Student: What are the target and the starting design?

The target, conjugal transfer protein TrbH from Pasteurellaceae: MKKFILSIMCIVLVGCSSKFGNYSNASVDISSAMAQDVTEQLNSFYSPATTLFKFKNSIPPSDHFGLMLQDNLRQKGFAIQLKVVNSNTGNNQDIGLSTLPLSYIVDKLDTKSYRVTVYLPEAIFSRAYSIDEGKFQKIGNWVKGN

The starting 71-residue minibinder: SPELEAALARLAPWLAGLEEILPGYSDEDVEKMLKLREFIARNIDPDDPEAPTVLGYYEVVKAEYERRKAQ

Backbone model:
Amino acid sequence: MKKFILSIMCIVLVGCSSKFGNYSNASVDISSAMAQDVTEQLNSFYSPATTLFKFKNSIPPSDHFGLMLQDNLRQKGFAIQLKVVNSNTGNNQDIGLSTLPLSYIVDKLDTKSYRVTVYLPEAIFSRAYSIDEGKFQKIGNWVKGN
Amino acid sequence: SPELEAALARLAPWLAGLEEILPGYSDEDVEKMLKLREFIARNIDPDDPEAPTVLGYYEVVKAEYERRKAQ
């Protein structure tokens, strides 16, 4: 009984401590290729005409994926809101705006493989990538959760 | 201001991308995009580091809307 209760508490604590961000050390070129692929996926489901992406994680200068994702989305015409203290998101709903909180995890699966997971209110998108003989490759199809 | 000019220079590739895609949108979508960009522009603090970006996007979308309206 006591061991079971402690195990439940540990599982709950682990489950509540997720952090978004880039945990890979992917080069600029690899990060750019992954960000381009994520941008194309997002653009296939969301219209730049009505969509504001609100980034929930900060994007430090060392996060080449996050920097390129913002750049690519802005070039596609999406409205972007970075993580700031003031809140204008409540007013966006008055004009038919789709304000979508967005966060991501980029992790390294092995020495030549990476994974990107993008979290949105109604969907989780995930895809793996490999470097084969110096060539960037997309592995399989996008996996959509929720 | 020199800070605004530098911010607009940083924006150039983004605004060029927007100008490239706008002709492919319907009149209805351009109007929706203008409403979105106008709302954001009206509500942004002028001292926000993102203000030049917001204003630049608004002006590009507005110009396309006005070009279509003049046809």
């Amino acid at each position: 009984m006591k061991k079971f209760i402690l195990s439940i508490m540990c599982i709950v604590l682990v489950g509540c401590s997720s952090k978004f961000g880039n945990y890979s050390n992917a080069s600029v070129d690899i990060s750019s290729a992954m960000a381009q692929d994520v941008t194309e996926q997002l653009n296939s489901f969301y219209s730049p005409a009505t969509t504001l992406f609100k980034f929930k994680n900060s994007i430090p200068p060392s996060d080449h994926f996050g920097l390129m994702l913002q750049d690519n989305l802005r070039q596609k015409g999406f409205a972007i809101q970075l993580k700031v203290v003031n809140s204008n998101t409540g007013n966006n709903q008055d004009i038919g705006l789709s304000t979508l909180p967005l966060s991501y995890i980029v992790d390294k699966l092995d020495t030549k493989s990476y994974r990107v997971t993008v979290y949105l209110p109604e969907a989780i998108f995930s895809r793996a990538y490999s470097i084969d003989e110096g060539k960037f490759q997309k592995i399989g199809n996008w996996v959509k959760g929720n | 201001s020199p800070e605004l000019e530098a911010a607009l220079a940083r924006l150039a590739p983004w605004l060029a991308g927007l100008e490239e895609i706008l002709p492919g949108y319907s009149d209805e979508d351009v109007e929706k995009m203008l409403k979105l960009r106008e709302f954001i522009a009206r509500n942004i603090d002028p001292d926000d580091p993102e203000a030049p970006t917001v204003l630049g996007y608004y002006e590009v979308v507005k110009a396309e809307y006005e070009r279509r309206k003049a046809q």

Tutor: All structures and outcomes here are computed, not measured. Binder helix 1 sets Trp14 against target Asp71 and Arg74. In helix 2, Met33, Leu36 and Phe39 cover target loop residues and Ile95, while Arg37 hydrogen-bonds to target backbone. From helix 3, Glu50 and Tyr57 meet target Arg74. Residues are the binder's unless I say "target".

Student: Would p.Ile21Tyr, p.Lys32Ile and p.Asn43Tyr strengthen the predicted grip?

Tutor: No, they weaken it greatly. Ile21 rests on target Lys76 and Lys32 on target Thr50 beforehand, but the variant has no reliable placement, leaving the cause unclear.

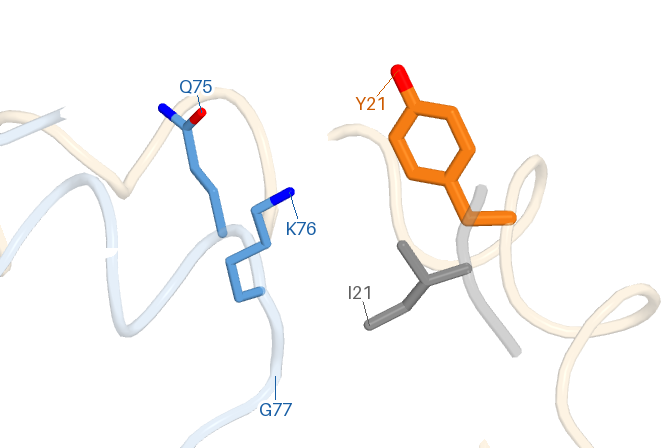
p.Ile21Tyr overlaid on the earlier pose near target Lys76, with the old side chain gray, the new orange and target residues blue. Each close-up shows one of several predicted models, with close polar atoms joined by dashes; the text counts only contacts that most of the models share.

Student: Do p.Pro13Val, p.Tyr25Trp and p.Ile40Leu make a better or worse predicted binder?

Tutor: A far better one, which becomes the current lead. Loop residue Trp25 covers target Ala49 as well as Pro48, and Leu40 and Val54 now pack against target Leu82. Val13, like the proline, only grazes target Gln75. Broader hydrophobic contact plausibly outweighs a few losses elsewhere, though no swap is tested alone.

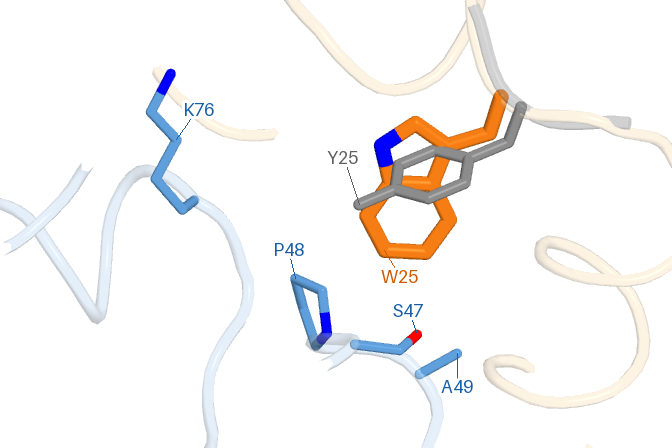
p.Tyr25Trp beside target Pro48 and Ala49.

Student: Do p.Val13Arg, p.Ile21Ala and p.Leu40Ala impair modelled binding?

Tutor: Yes, severely. Arg13 gains a salt bridge to target Asp71, but the short alanines lose target Lys76 and Leu82, and the binder shifts. The new charge pair apparently cannot replace that packing.

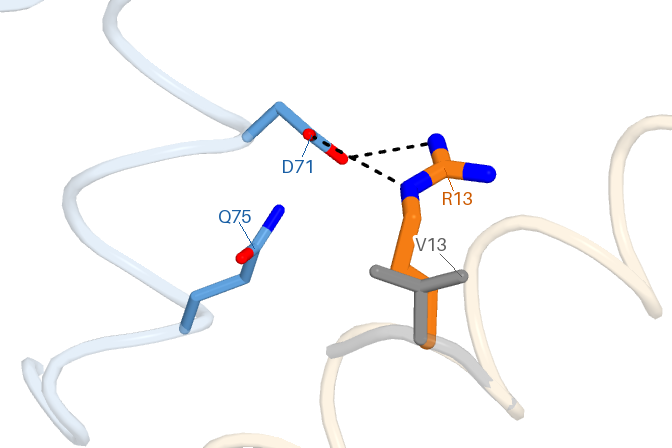
p.Val13Arg beside target Asp71 and Gln75.

Student: With p.Leu18Ile, p.Met33Ile and p.Asn43Ser, is predicted binding more or less avid?

Tutor: Much less avid, with no trustworthy pose. In the current lead, Leu18's backbone bonds to target Gln75, and Met33 lies on target Ala49 and Gly77. Branched isoleucine may fit where flexible methionine does only with difficulty.

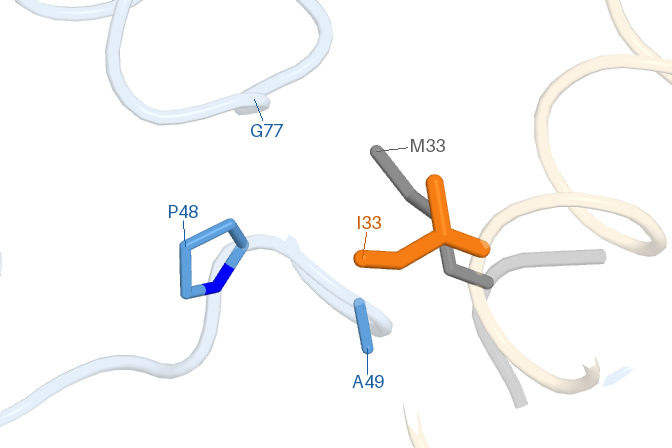
p.Met33Ile beside target Pro48, Ala49 and Gly77.

Student: Do p.Gly17Ala, p.Arg42Lys and p.Glu50Asp undermine the current lead in the predictions?

Tutor: No, they build on it, and this variant takes over. Ala17 packs on target Gln75, which glycine only brushed, and alanine generally steadies helices. Asp50 keeps the contact with target Leu82, while position 42 stays off the interface. Leu36 regains target Thr50, though Leu18's backbone bond goes. The credit cannot be divided.

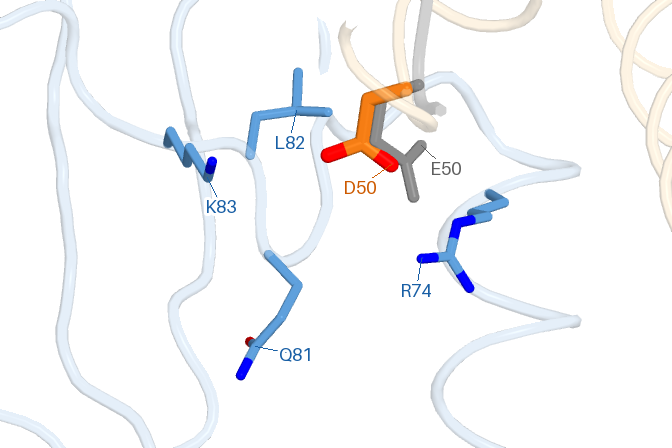
p.Glu50Asp near target Arg74 and Leu82.

Student: With p.Lys32Arg, p.Met33Lys and p.Leu36Ile, would predicted binding suffer?

Tutor: Yes, badly. Arg32 still meets target Thr50, and Lys33 adds hydrogen bonds to the backbone of target Pro48 and Gly77. But Ile36 loses target Leu97, and the shifted binder lets go of target Leu82, which may matter more.

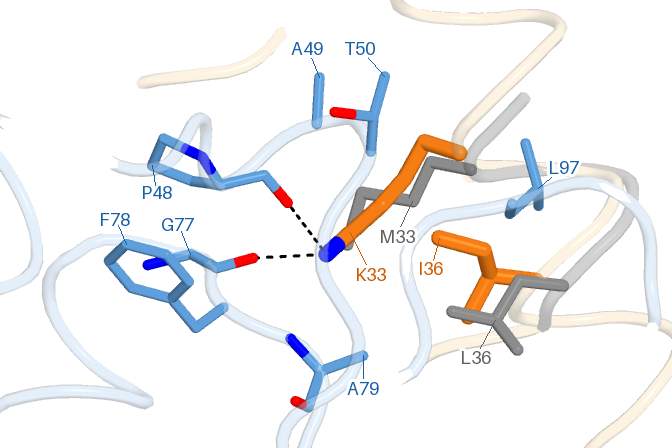
p.Leu36Ile and p.Met33Lys near target Thr50, Gly77 and Leu97.

Student: Would p.Lys35Glu, p.Leu36Met and p.Arg37Glu tighten the modelled hold?

Tutor: No, it loosens sharply. Glu37 cannot donate arginine's hydrogen bond to the backbone of target Gly77. Met36 trades target Leu97 for Thr51 and Ala79, Glu35 no longer skims target Ile95, and helix 3 slips off target Leu82.

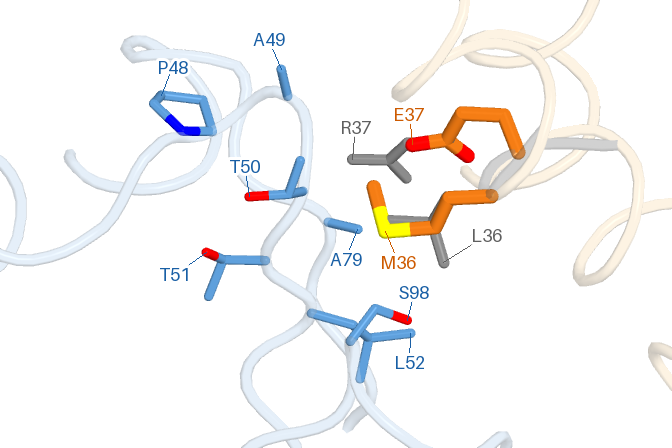
p.Leu36Met and p.Arg37Glu near target Thr50 and Ala79, with the old binder overlaid on the new pose.

Student: Is the predicted binder better or worse with p.Leu18Tyr, p.Leu36Glu and p.Phe39Trp?

Tutor: Far worse, with no dependable pose. Leu36 and Phe39 normally cover target Leu97 and Ile95, so a charge and a larger ring may disturb this hydrophobic patch.

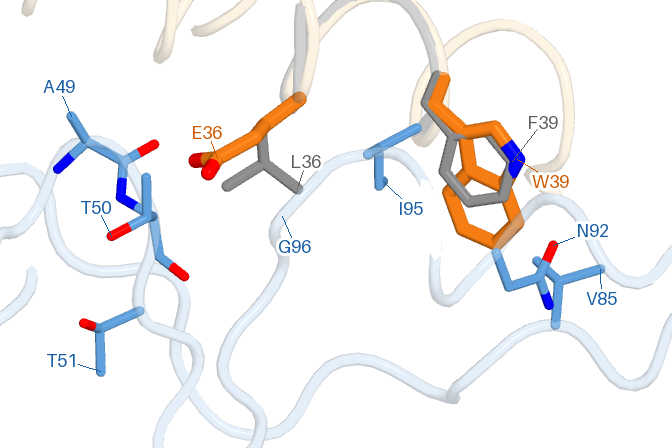
p.Leu36Glu and p.Phe39Trp overlaid on the earlier pose near target Thr50 and Ile95.

Student: Is computed binding impaired by p.Asp29Thr, p.Lys32Ser and p.Met33Ile?

Tutor: Yes, heavily, and the placement is uncertain. All three positions face the target loop from Ser47 to Thr50, where shorter side chains may fall out of reach. Ile33 again accompanies a large loss, though never alone.

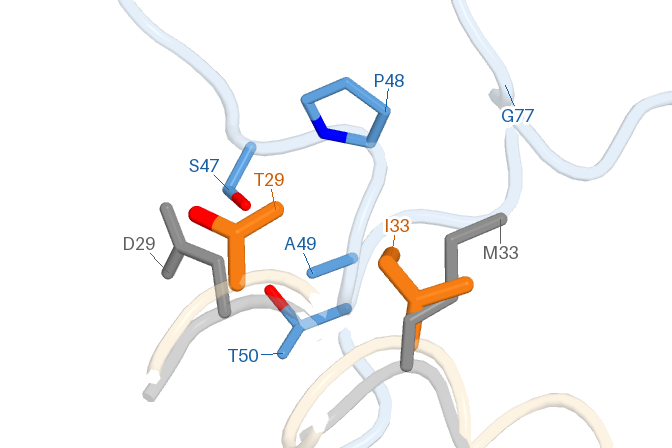
p.Met33Ile and p.Asp29Thr overlaid on the earlier pose near target Ser47, Ala49 and Gly77.

Student: Do p.Leu18Ile, p.Leu36Phe and p.Tyr57Glu give less or more avid modelled binding?

Tutor: Far less avid. Ile18 remains marginal, and Glu57 loses tyrosine's hydrogen bond to the backbone of target Arg74. Phe36 touches more target residues, including Thr51 and Leu52, but leaves target Leu97, and helix 3 moves off target Leu82. Extra contacts need not mean better fit.

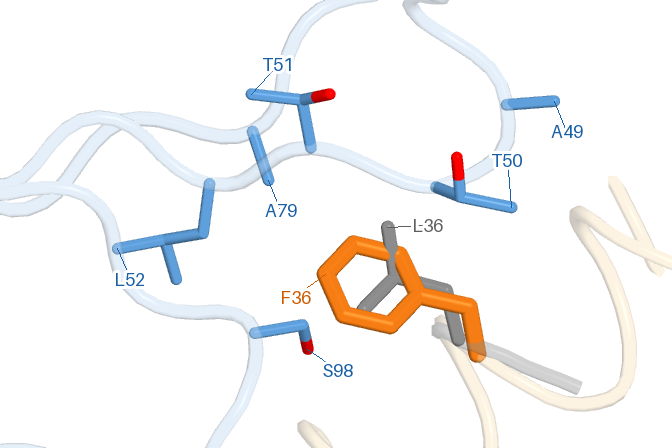
p.Leu36Phe near target Thr50 and Leu52, with the old binder overlaid on the new pose.

Student: Do p.Trp14Met, p.Asp50Asn and p.Tyr57Gln undercut the current lead's predicted binding?

Tutor: Yes, though not drastically. Met14 lacks the ring NH that bonds to target Asp71. As the pose shifts, Asn50 leaves target Leu82 to hydrogen-bond with target Gln70 and Arg74. Gln57 loses target Gly77 but keeps the backbone bond to target Arg74, perhaps softening the loss.

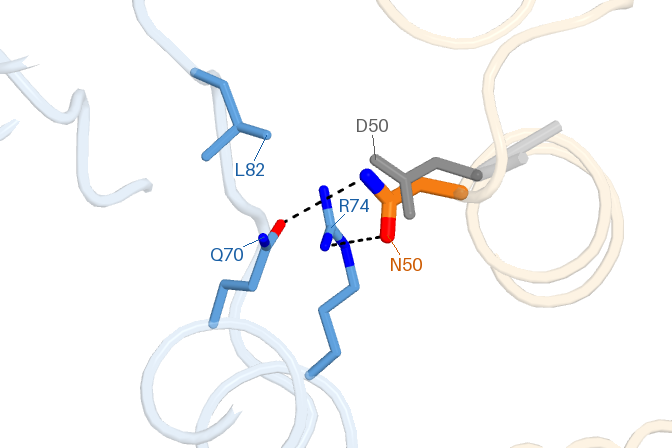
p.Asp50Asn near target Gln70, Arg74 and Leu82, with the old binder overlaid on the new pose.

Student: Would expected binding suffer with p.Leu18Phe, p.Asn43Arg and p.Asp50Pro?

Tutor: Yes, greatly, and no convincing pose emerges. In the current lead, Asn43 rests on target Val85 and Asp50 on target Leu82. Added bulk or proline's rigid backbone could be responsible.

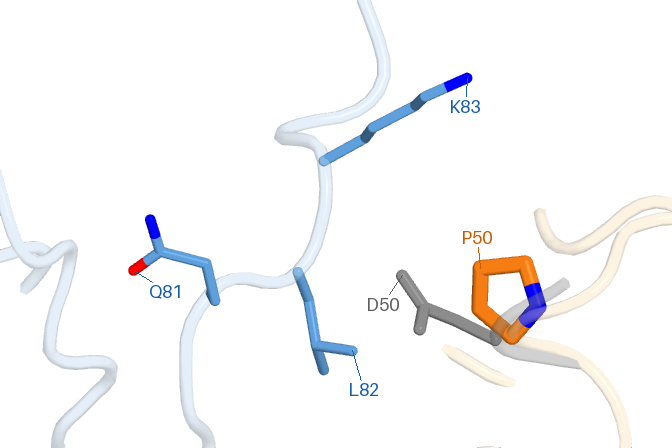
p.Asp50Pro overlaid on the earlier pose near target Gln81, Leu82 and Lys83.

Student: Would p.Trp25Tyr, p.Arg37Tyr and p.Asp48Tyr strengthen the computed grip?

Tutor: No, it is much weaker. Tyr37 hydrogen-bonds to the backbone of target Gly77 and Ala79, and loop residue Tyr48 packs on target Lys83. However, Tyr25 leaves target Pro48 and Ala49 for a backbone bond to target Lys76, and Val54 loses target Leu82. Lost nonpolar cover may outweigh the gains.

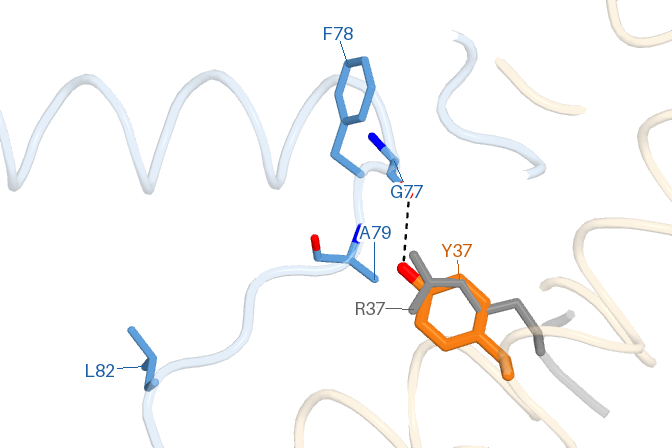
p.Arg37Tyr beside target Gly77 and Ala79.

Student: Do p.Ala17Leu, p.Leu36Met and p.Asn43Arg yield a better or worse modelled binder?

Tutor: A much worse one, with no credible placement. Longer side chains replace those against target Gln75, Leu97 and Val85, so crowding is possible but unproven.

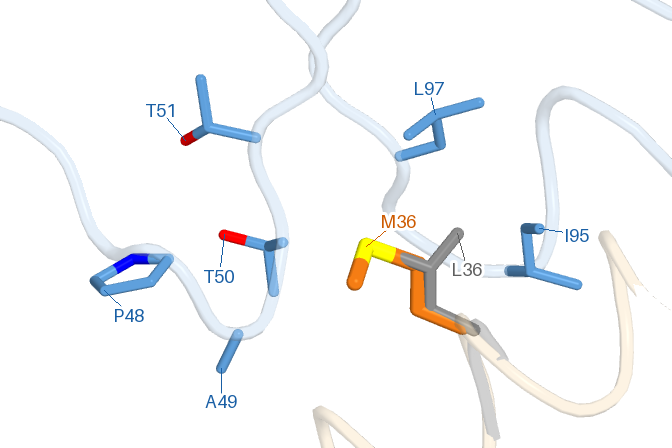
p.Leu36Met overlaid on the earlier pose near target Thr50 and Leu97.

Student: Do p.Leu18Gln, p.Asp29Glu and p.Val54Ile impair predicted binding?

Tutor: Yes, severely, leaving the pose unresolved. Val54 packs on target Leu82 beforehand, whereas Leu18 and Asp29 scarcely reach the target. Leu18 might instead support the binder's fold, but the contacts cannot say.

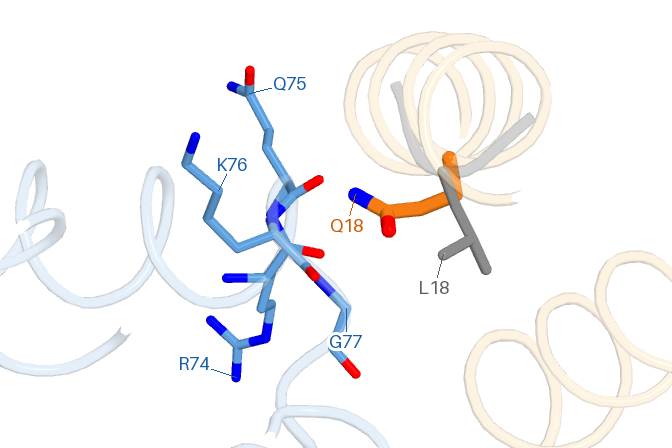
p.Leu18Gln overlaid on the earlier pose near target Gln75 and Gly77.

Student: Is the p.Gly24Ser, p.Phe39Glu and p.Asp50Glu variant expected to bind less or more avidly?

Tutor: Far less avidly. Position 24 stays clear of the target, and Glu39 gives up the ring's packing on target Ile95. Glu50 forms a salt bridge with target Arg74 as helix 3 shifts off target Leu82. An earlier lead tolerates Glu50, so I suspect Glu39 more.

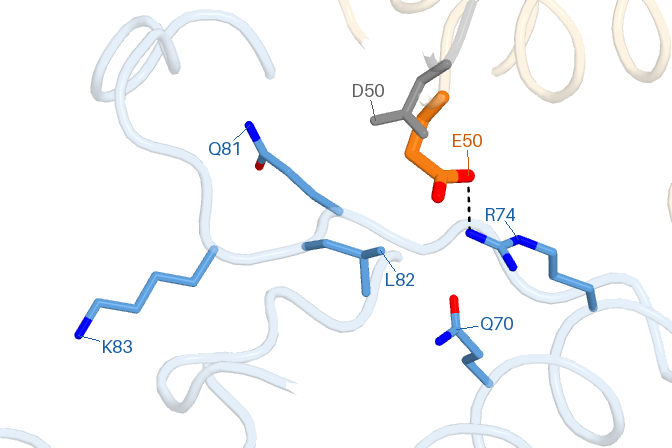
p.Asp50Glu near target Arg74 and Leu82.

Student: Do p.Ile21Leu, p.Leu36Tyr and p.Phe39Tyr undermine the current lead's modelled binding?

Tutor: Yes, substantially. Leu21 keeps target Lys76. Tyr36 leaves target Thr50 and reaches target Leu52 and Ile95, while Tyr39 nearly loses target Ile95. Met33 and Arg37 both release target Gly77, suggesting that the added bulk unseats helix 2.

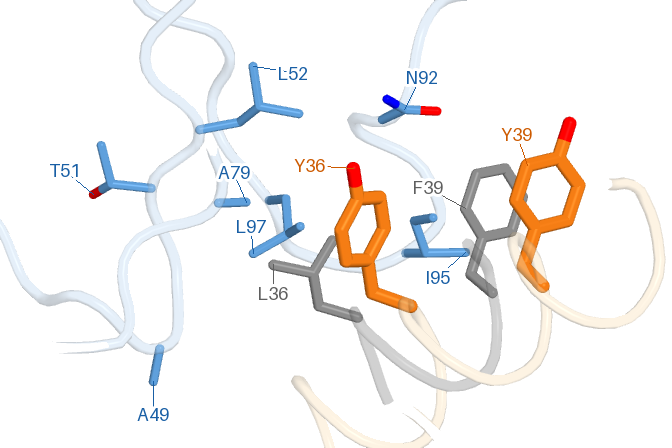
p.Leu36Tyr and p.Phe39Tyr near target Leu52, Ile95 and Leu97.

Student: Which design ranks best overall?

Tutor: The one carrying p.Pro13Val, p.Gly17Ala, p.Tyr25Trp, p.Ile40Leu, p.Arg42Lys and p.Glu50Asp. It is predicted to bind far better than the start, with a confidently modelled interface.

Its sequence: SPELEAALARLAVWLAALEEILPGWSDEDVEKMLKLREFLAKNIDPDDPDAPTVLGYYEVVKAEYERRKAQ

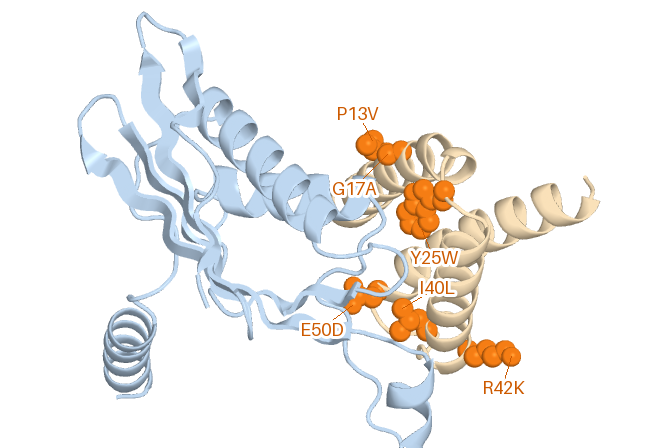
The final complex, target pale blue and binder pale orange, with changed side chains as orange spheres.

Student: What does this target want from a binder?

Tutor: The predictions favor close nonpolar packing: Trp25 and Met33 over the target's Pro48–Ala49 loop, Leu36 on target Thr50 and Leu97, and Phe39 on target Ile95. They favor small Ala17 against target Gln75, aliphatic Ile21 against target Lys76, and compact Asp50 and Val54 against target Leu82. Hydrogen-bond donors complete the interface, with Trp14 reaching target Asp71, and Arg37 and Tyr57 reaching the backbone of target Gly77 and Arg74.

Because the swaps come in groups, individual preferences remain inferences. Still, the predictions argue against acidic residues at binder positions 36, 37, 39 and 57, aromatic bulk at 36, replacing Leu18 or Met33, and gaining salt bridges at the expense of packing on target Leu82.